# Designing an antibody Fv against AcpK

The target is the bacterial polyketide biosynthesis acyl-carrier-protein AcpK: MKREEILPLIHEAIVEVLPELDGHDFQETDSLDALGANSMDRAEIVMIVLEAMNLEIPLVDTFGPQNLGELARHLADKTAVAR

The starting Fv, with heavy (HC) and light (LC) chains each numbered sequentially: VH: QVQLVQSGAEVKKPGSSVKVSCKASGYTFKTYSLHWVRQAPGQGLEWIGYILPKYGYAEYNQKFKDKATITADESTNTAYMELSSLRSEDTAVYYCARRRGGLGYWGQGTLVTVSS VL: DIQMTQSPSTLSASVGDRVTITCSASSSVSYIHWYQQKPGKAPKLLIYTTDKLQSGVPARFSGSGSGTEFTLTISSLQPDDFATYYCHQTRRLPWTFGQGTKVEVK

Folding the sequences together gives this model.
Amino acid sequence: MKREEILPLIHEAIVEVLPELDGHDFQETDSLDALGANSMDRAEIVMIVLEAMNLEIPLVDTFGPQNLGELARHLADKTAVAR
Amino acid sequence: QVQLVQSGAEVKKPGSSVKVSCKASGYTFKTYSLHWVRQAPGQGLEWIGYILPKYGYAEYNQKFKDKATITADESTNTAYMELSSLRSEDTAVYYCARRRGGLGYWGQGTLVTVSS
Amino acid sequence: DIQMTQSPSTLSASVGDRVTITCSASSSVSYIHWYQQKPGKAPKLLIYTTDKLQSGVPARFSGSGSGTEFTLTISSLQPDDFATYYCHQTRRLPWTFGQGTKVEVK
């Protein structure tokens, strides 16, 4: 799955967890913390994205990215390894 | 429709433990956090903690970290909360709840009474 | 922990009154949620994300605020609205509720 396909999944998951961001113009440089997500929100957002990607990896393997673009690239790289 | 159905009321002696269940239906149980909230008689609401059922990962309000243990069973769509070393101040109604924005879906509550 | 303080703790009102309940946070939060609770019942979400009405909640309920100061307003109090109201922050763990505001018959 490519980064460009994952970004919309991330945006949809953010709105599912933080509905106040519905209609927000997300930038790849946005961070989840700056958007108002705490650690539980982040975990839930990532869980929703992983489920939509049908990707089974430990939550700890999703740590490291500091913005939405980095998260999408990180998860895209994980689909290449999981093959 | 989302539904959370809790186990029935419990009367317990000090020093014992209790396990409250919360059976979920109407949504993908494993994908969303499930929360526990308590209300002592005549008191307000206190958040206890949550679980991510997919991973079995739970986090606790520090106040309850040595009191409560939250678990989930994906095969039965049921979350559990065990309260240990019960004392009279643990007497309360215990709610499970699911987040959608705020806590949009609540169980009916389980009264746990601790008395000698 | 973020302390949530509601004012007033108890409010006496009559049917038809405009009722305002305030909620103050000890540090800035992005938004809060409001719940209504009647005796013997689970809390019911009224307003999420400061100003968004939950499905099935009457339009006489509204919310506003930002930062540390938030309000719940009932434009014309109805008999069904005598209850206890709680504010709730979900910005930081542990999640915390206000101590509650009881709205009772004058």

All structures and binding effects described here, however plausible, are computed predictions and not measurements.

Round 1. The combination of HC Tyr50Thr, LC Thr49Arg and LC Arg92Lys is strongly disfavored by the calculation. In the starting template, HC Tyr50 lies against target Met40, LC Thr49 rests on target Glu20, and LC Arg92 grazes target Asn38. The variant cannot be placed reliably. Removing the ring beside the methionine may contribute, but no single substitution can be blamed.

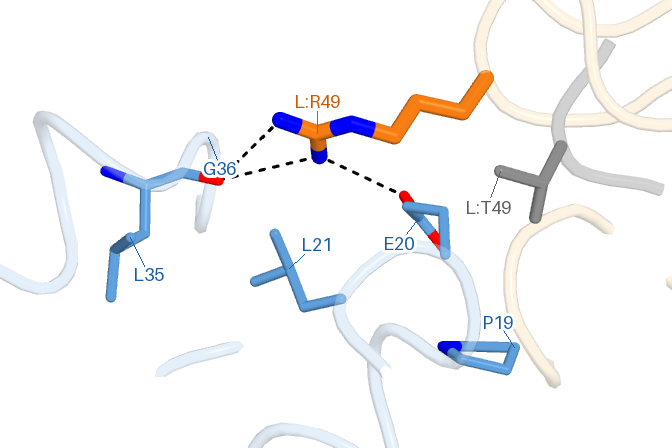
LC Thr49Arg near target Pro19, Glu20 and Leu21, with the old side chain gray, the new one orange and target residues blue. These views use one predicted model apiece and draw its polar contacts as dashes; the discussion ignores those that don't recur across predictions.

Round 2. The calculation strongly disfavors HC Ser33Gln. This CDR-H1 serine hydrogen-bonds to target Glu44, and with glutamine no dependable binding mode emerges. Glutamine can also donate a hydrogen bond, so the likely difficulty is its greater length.

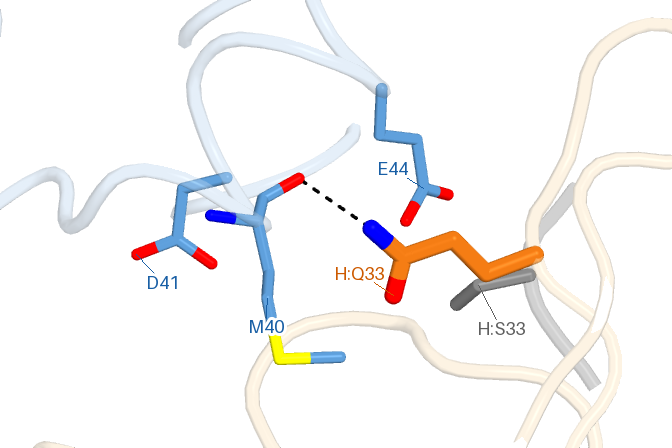
HC Ser33Gln with target Met40, Asp41 and Glu44.

Round 3. LC Tyr31Lys makes essentially no difference to the calculation, and the template stays. The tyrosine's packing and hydrogen bond with target Glu20 give way to a salt bridge. LC Thr49 gains a hydrogen bond to that glutamate, while LC Arg91 loses one to the target Gly36 backbone. The exchanges appear to cancel.

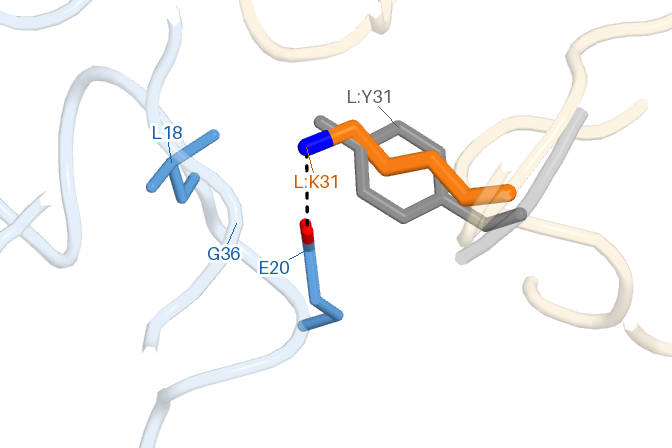
LC Tyr31Lys with target Leu18, Glu20 and Gly36.

Round 4. LC Arg91Glu is neither favored nor disfavored. In CDR-L3, the arginine lies against target Gly36 and hydrogen-bonds to its backbone, while its own main chain bonds to target Asn38. Glutamate keeps only the Asn38 bond, which may be the interaction that matters, since even charge reversal is tolerated.

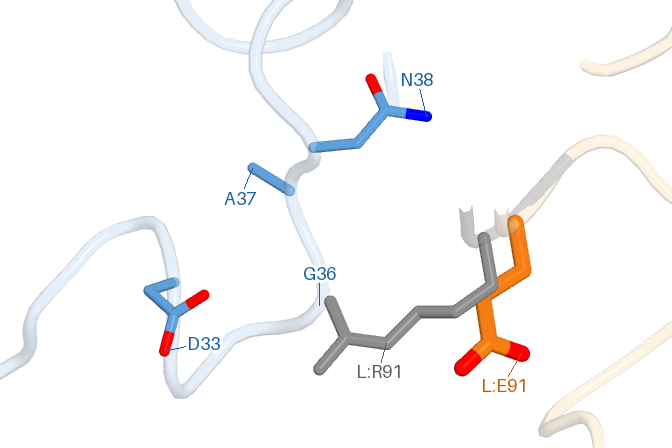
LC Arg91Glu with target Gly36, Ala37 and Asn38.

Round 5. Together, LC Thr49Glu, Thr90Ile and Leu93Trp are heavily disfavored. The original residues meet target Glu20, Asn38 and Met40, respectively, and the variant has no trustworthy pose. Repulsion from Glu20 and crowding near Met40 are both plausible, but cannot be separated.

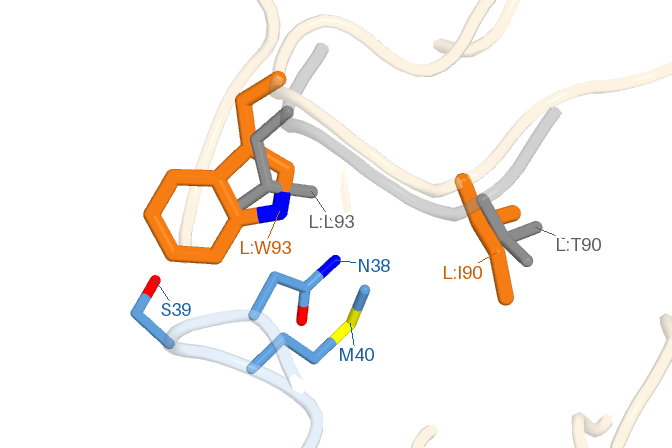
LC Leu93Trp and Thr90Ile, laid onto the earlier pose, with target Asn38, Ser39 and Met40.

Round 6. The calculation is indifferent to LC Arg91Val. Like glutamate, valine gives up the contacts with target Gly36 but preserves the main-chain bond to target Asn38. Such different side chains behaving alike again points to the backbone.

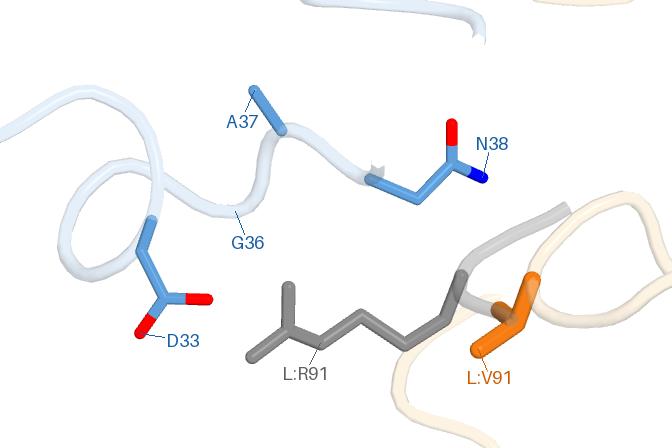
LC Arg91Val with target Gly36, Ala37 and Asn38.

Round 7. HC Tyr32Arg is strongly favored by the calculation and becomes the template. The tyrosine in CDR-H1 simply leans on target Ile48. Arginine keeps that contact and also reaches target Glu16, lying against it and forming a salt bridge, while HC Lys30 settles against target Glu51. A long aliphatic stem with a charged tip seems well suited to a hydrophobic spot bordered by acids.

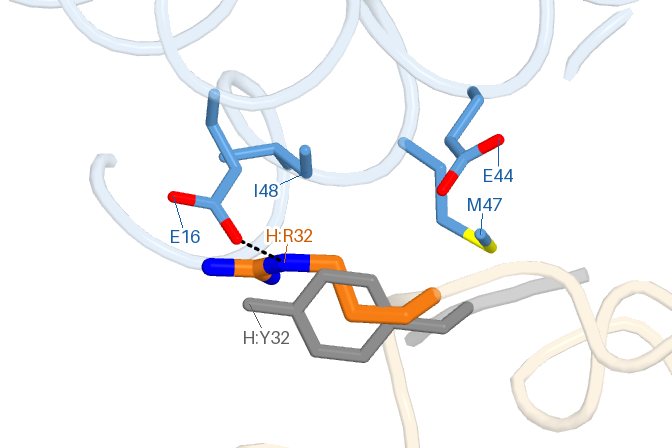
HC Tyr32Arg with target Glu16, Glu44, Met47 and Ile48.

Round 8. LC Arg91Tyr is disfavored relative to the new template. Tyrosine only brushes target Asn38, with neither the main-chain bond to it nor the contacts with target Gly36. Glutamate and valine kept the Asn38 bond, so its loss is the likelier cause.

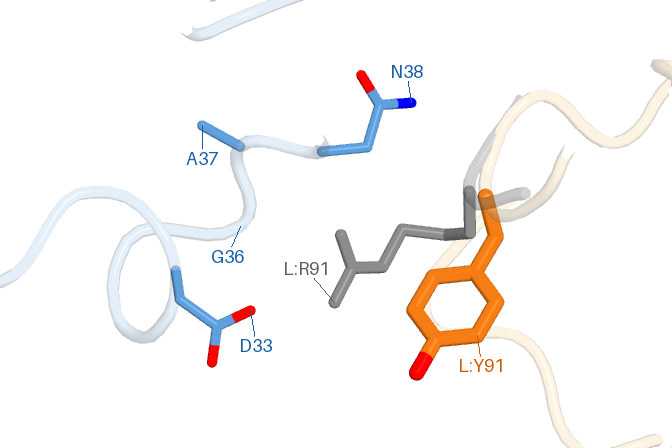
LC Arg91Tyr with target Gly36, Ala37 and Asn38.

Round 9. Combining HC Ser33Leu, Tyr50Lys and Arg99Leu is strongly disfavored. These substitutions remove the hydroxyl bonded to target Glu44, the ring against target Met40 and the charge paired with target Asp41. No reliable complex is predicted, and any of these losses could be responsible.

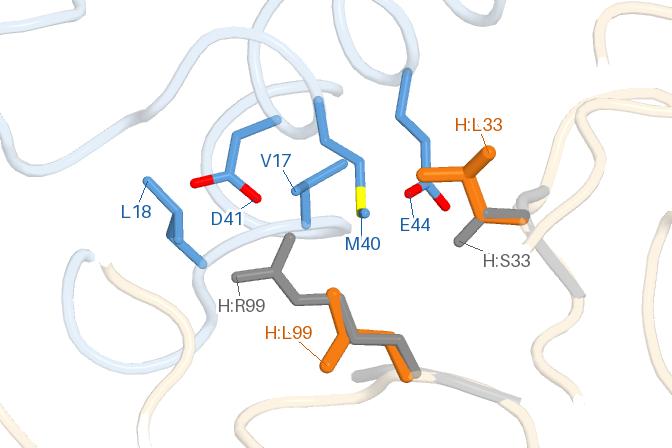
HC Arg99Leu and Ser33Leu, laid onto the earlier pose, with target Met40, Asp41 and Glu44.

Round 10. The calculation strongly favors LC Thr90Asp, which is carried forward. Both residues make the same main-chain hydrogen bond to target Asn38, so local contacts do not explain the gain. Elsewhere, HC Arg32 adds a salt bridge to target Glu44, HC Ser33 nestles against that glutamate, and HC Lys54 pairs with target Glu56. Packing is lost between HC Arg32 and target Glu16, and between LC Leu93 and target Met40. The effect may be indirect, through how the Fv seats itself.

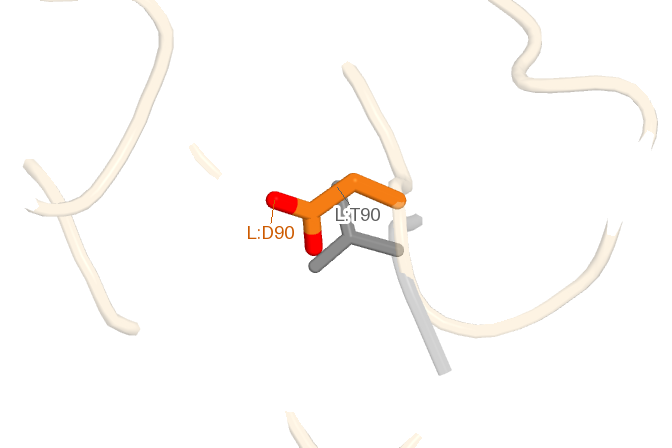
LC Thr90Asp, with no target residue near enough to be drawn.

Round 11. LC Tyr48Arg is disfavored by the calculation. Either side chain at this framework position touches target Pro19, so the contacts alone give no reason. An aromatic face probably suits the proline ring better, and the added charge finds no partner.

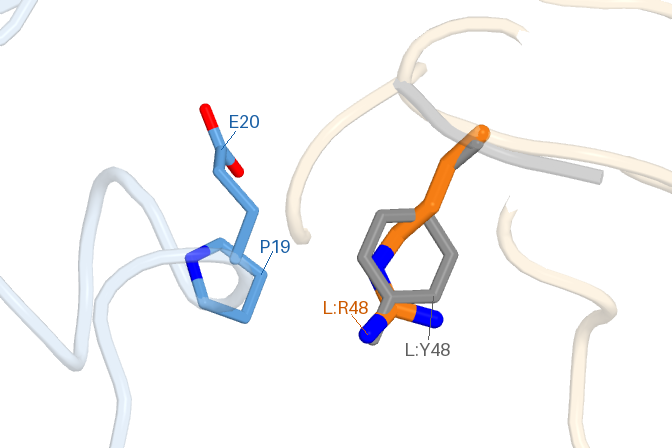
LC Tyr48Arg with target Pro19 and Glu20.

Round 12. With HC Tyr55Lys, the design is strongly disfavored. This CDR-H2 tyrosine sits against target Met47, Pro58 and Leu59 and hydrogen-bonds to the target Ile57 backbone. Lysine retains only Met47, and packing also lapses between HC Leu52 and target Met47, and between HC Ser33 and target Glu44. A flexible cation is apparently a poor replacement for a ring on this hydrophobic patch.

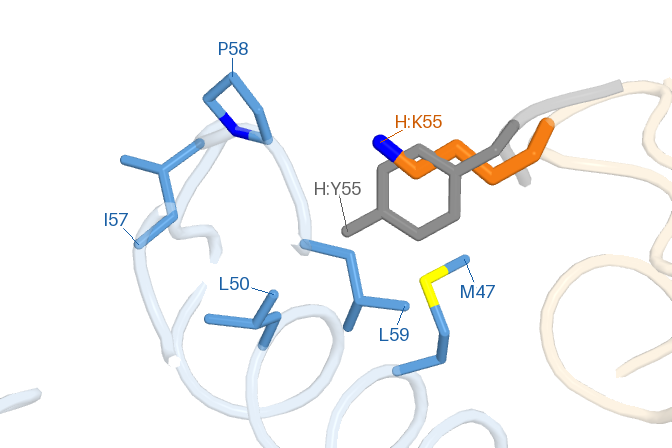
HC Tyr55Lys with target Met47, Ile57, Pro58 and Leu59.

Round 13. The calculation disfavors LC Arg91Gln. In the current template, the arginine forms a salt bridge with target Asp41 as well as bonding to target Gly36 and Asn38. Glutamine holds no lasting contact. The main-chain bond from HC Ser33 to target Glu44 and the bridge from HC Lys54 to target Glu56 also disappear, suggesting a wider loosening.

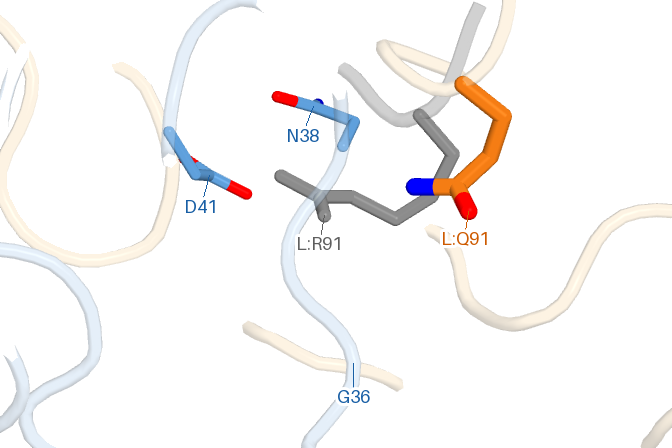
LC Arg91Gln with target Gly36, Asn38 and Asp41.

Round 14. HC Arg100Gly, LC Thr49Glu and LC Leu93His are disfavored as a set. Glycine forfeits the arginine's hydrogen bonds to the backbone of target Val15 and Glu16. LC Glu49 puts like charge beside target Glu20, where threonine made a hydrogen bond, and the histidine remains peripheral, as the leucine was. HC Arg32 shifts from target Ile48 toward Val17 and Glu44, and both it and HC Arg98 lose their bridges to target Glu16. Poorer charge matching is a reasonable explanation, though no substitution is isolated.

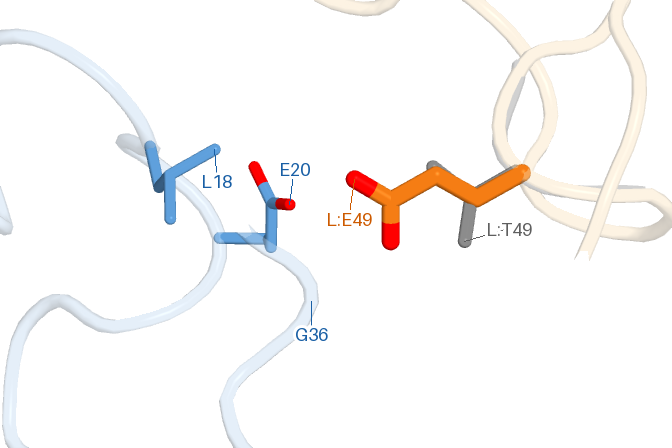
LC Thr49Glu, with the old binder laid onto the new pose, near target Leu18, Glu20 and Gly36.

Round 15. LC Arg91Ser is disfavored. Serine just skims target Asn38, losing the main-chain bond to it along with the interactions with target Gly36 and Asp41. As with tyrosine and glutamine, the poorer outcome accompanies loss of the Asn38 bond, although the missing salt bridge may add to it.

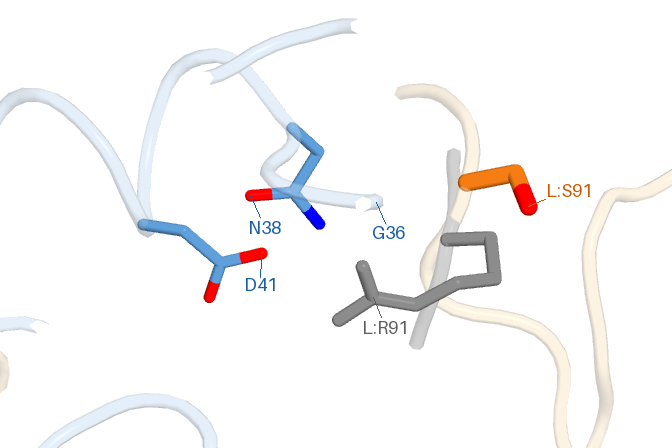
LC Arg91Ser with target Gly36, Asn38 and Asp41.

Round 16. The calculation strongly disfavors HC Arg99Glu with LC Arg91Lys and Leu93Asn. HC Arg99 in CDR-H3 bridges target Asp41 and Glu44, whereas glutamate sits uncomfortably near Asp41 and contacts target Asn38 and Met40. The Fv adopts another pose, with LC Lys91 bonding through its backbone to target Arg42 and LC Asn93 grazing target Ser39. The charge reversal is the natural suspect, but it is not tested alone.

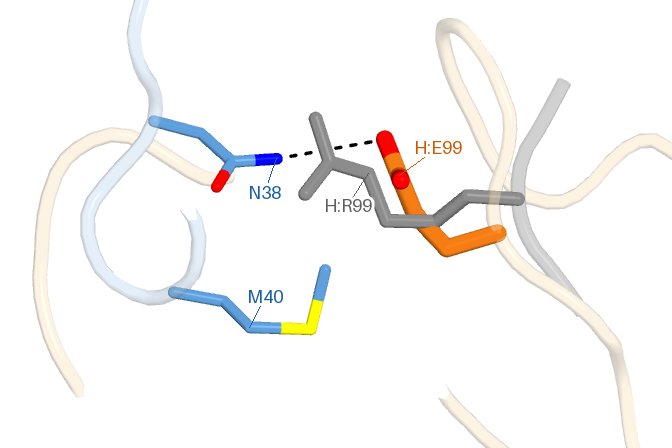
HC Arg99Glu, with the old binder laid onto the new pose, near target Asn38 and Met40.

Round 17. HC Lys30Arg, HC Lys54Arg and LC Tyr31Ser are together favored by the calculation and enter the template. HC Arg30 keeps the bridge to target Glu51 and adds Glu56. HC Arg54 preserves the lysine's contacts with target Met47, Leu50, Glu51 and Glu56, and adds a hydrogen bond to the target Leu55 backbone. HC Thr28 now touches target Glu51, while LC Ser31 gives up the tyrosine's bond to target Glu20. The broader hydrogen-bonding reach of guanidinium may outweigh that loss, but the credit belongs to the set.

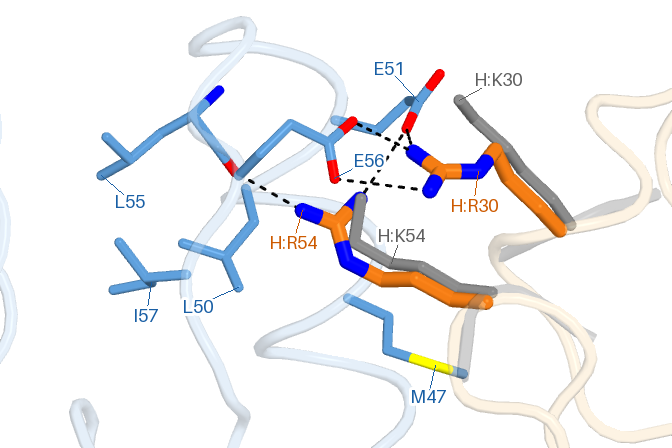
HC Lys54Arg and Lys30Arg with target Met47, Leu50, Glu51, Leu55 and Glu56.

The best design overall comes from round 17 and is strongly favored over the start, with a confidently predicted interface. It carries HC Lys30Arg, Tyr32Arg and Lys54Arg, and LC Tyr31Ser and Thr90Asp: VH: QVQLVQSGAEVKKPGSSVKVSCKASGYTFRTRSLHWVRQAPGQGLEWIGYILPRYGYAEYNQKFKDKATITADESTNTAYMELSSLRSEDTAVYYCARRRGGLGYWGQGTLVTVSS VL: DIQMTQSPSTLSASVGDRVTITCSASSSVSSIHWYQQKPGKAPKLLIYTTDKLQSGVPARFSGSGSGTEFTLTISSLQPDDFATYYCHQDRRLPWTFGQGTKVEVK

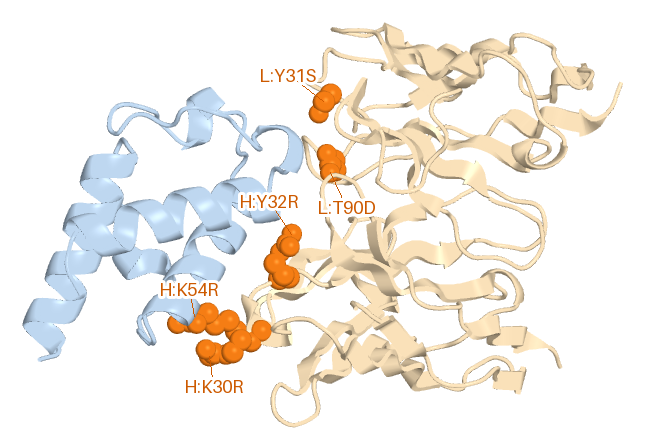
The final complex, with the target pale blue, the binder pale orange and side chains that differ from the start as orange spheres.

Against AcpK, the predictions favor long cationic side chains that reach the acids surrounding its hydrophobic patches. Arginines at HC 30 and 54 engage target Glu51 and Glu56, those at HC 32, 98 and 100 engage target Glu16, and HC Arg99 meets target Asp41 and Glu44. Of these, HC Arg32 has the clearest individual support.

The nonpolar patches are best met by rings: HC Tyr55 at target Met47, Pro58 and Leu59, and LC Tyr48 at target Pro19. HC His35, HC Tyr50 and LC Trp95 surround target Met40, though none is tested alone. The predictions also favor a small hydrogen-bond donor at HC 33, aspartate at LC 90, and an LC 91 residue that preserves the main-chain bond to target Asn38, with arginine also reaching target Asp41.

They argue against enlarging HC Ser33 or trading HC Tyr55 or LC Tyr48 for a cation. Less certainly, since the evidence comes from combined substitutions, they discourage acids at HC 99 and LC 49, which face the target's own carboxylates.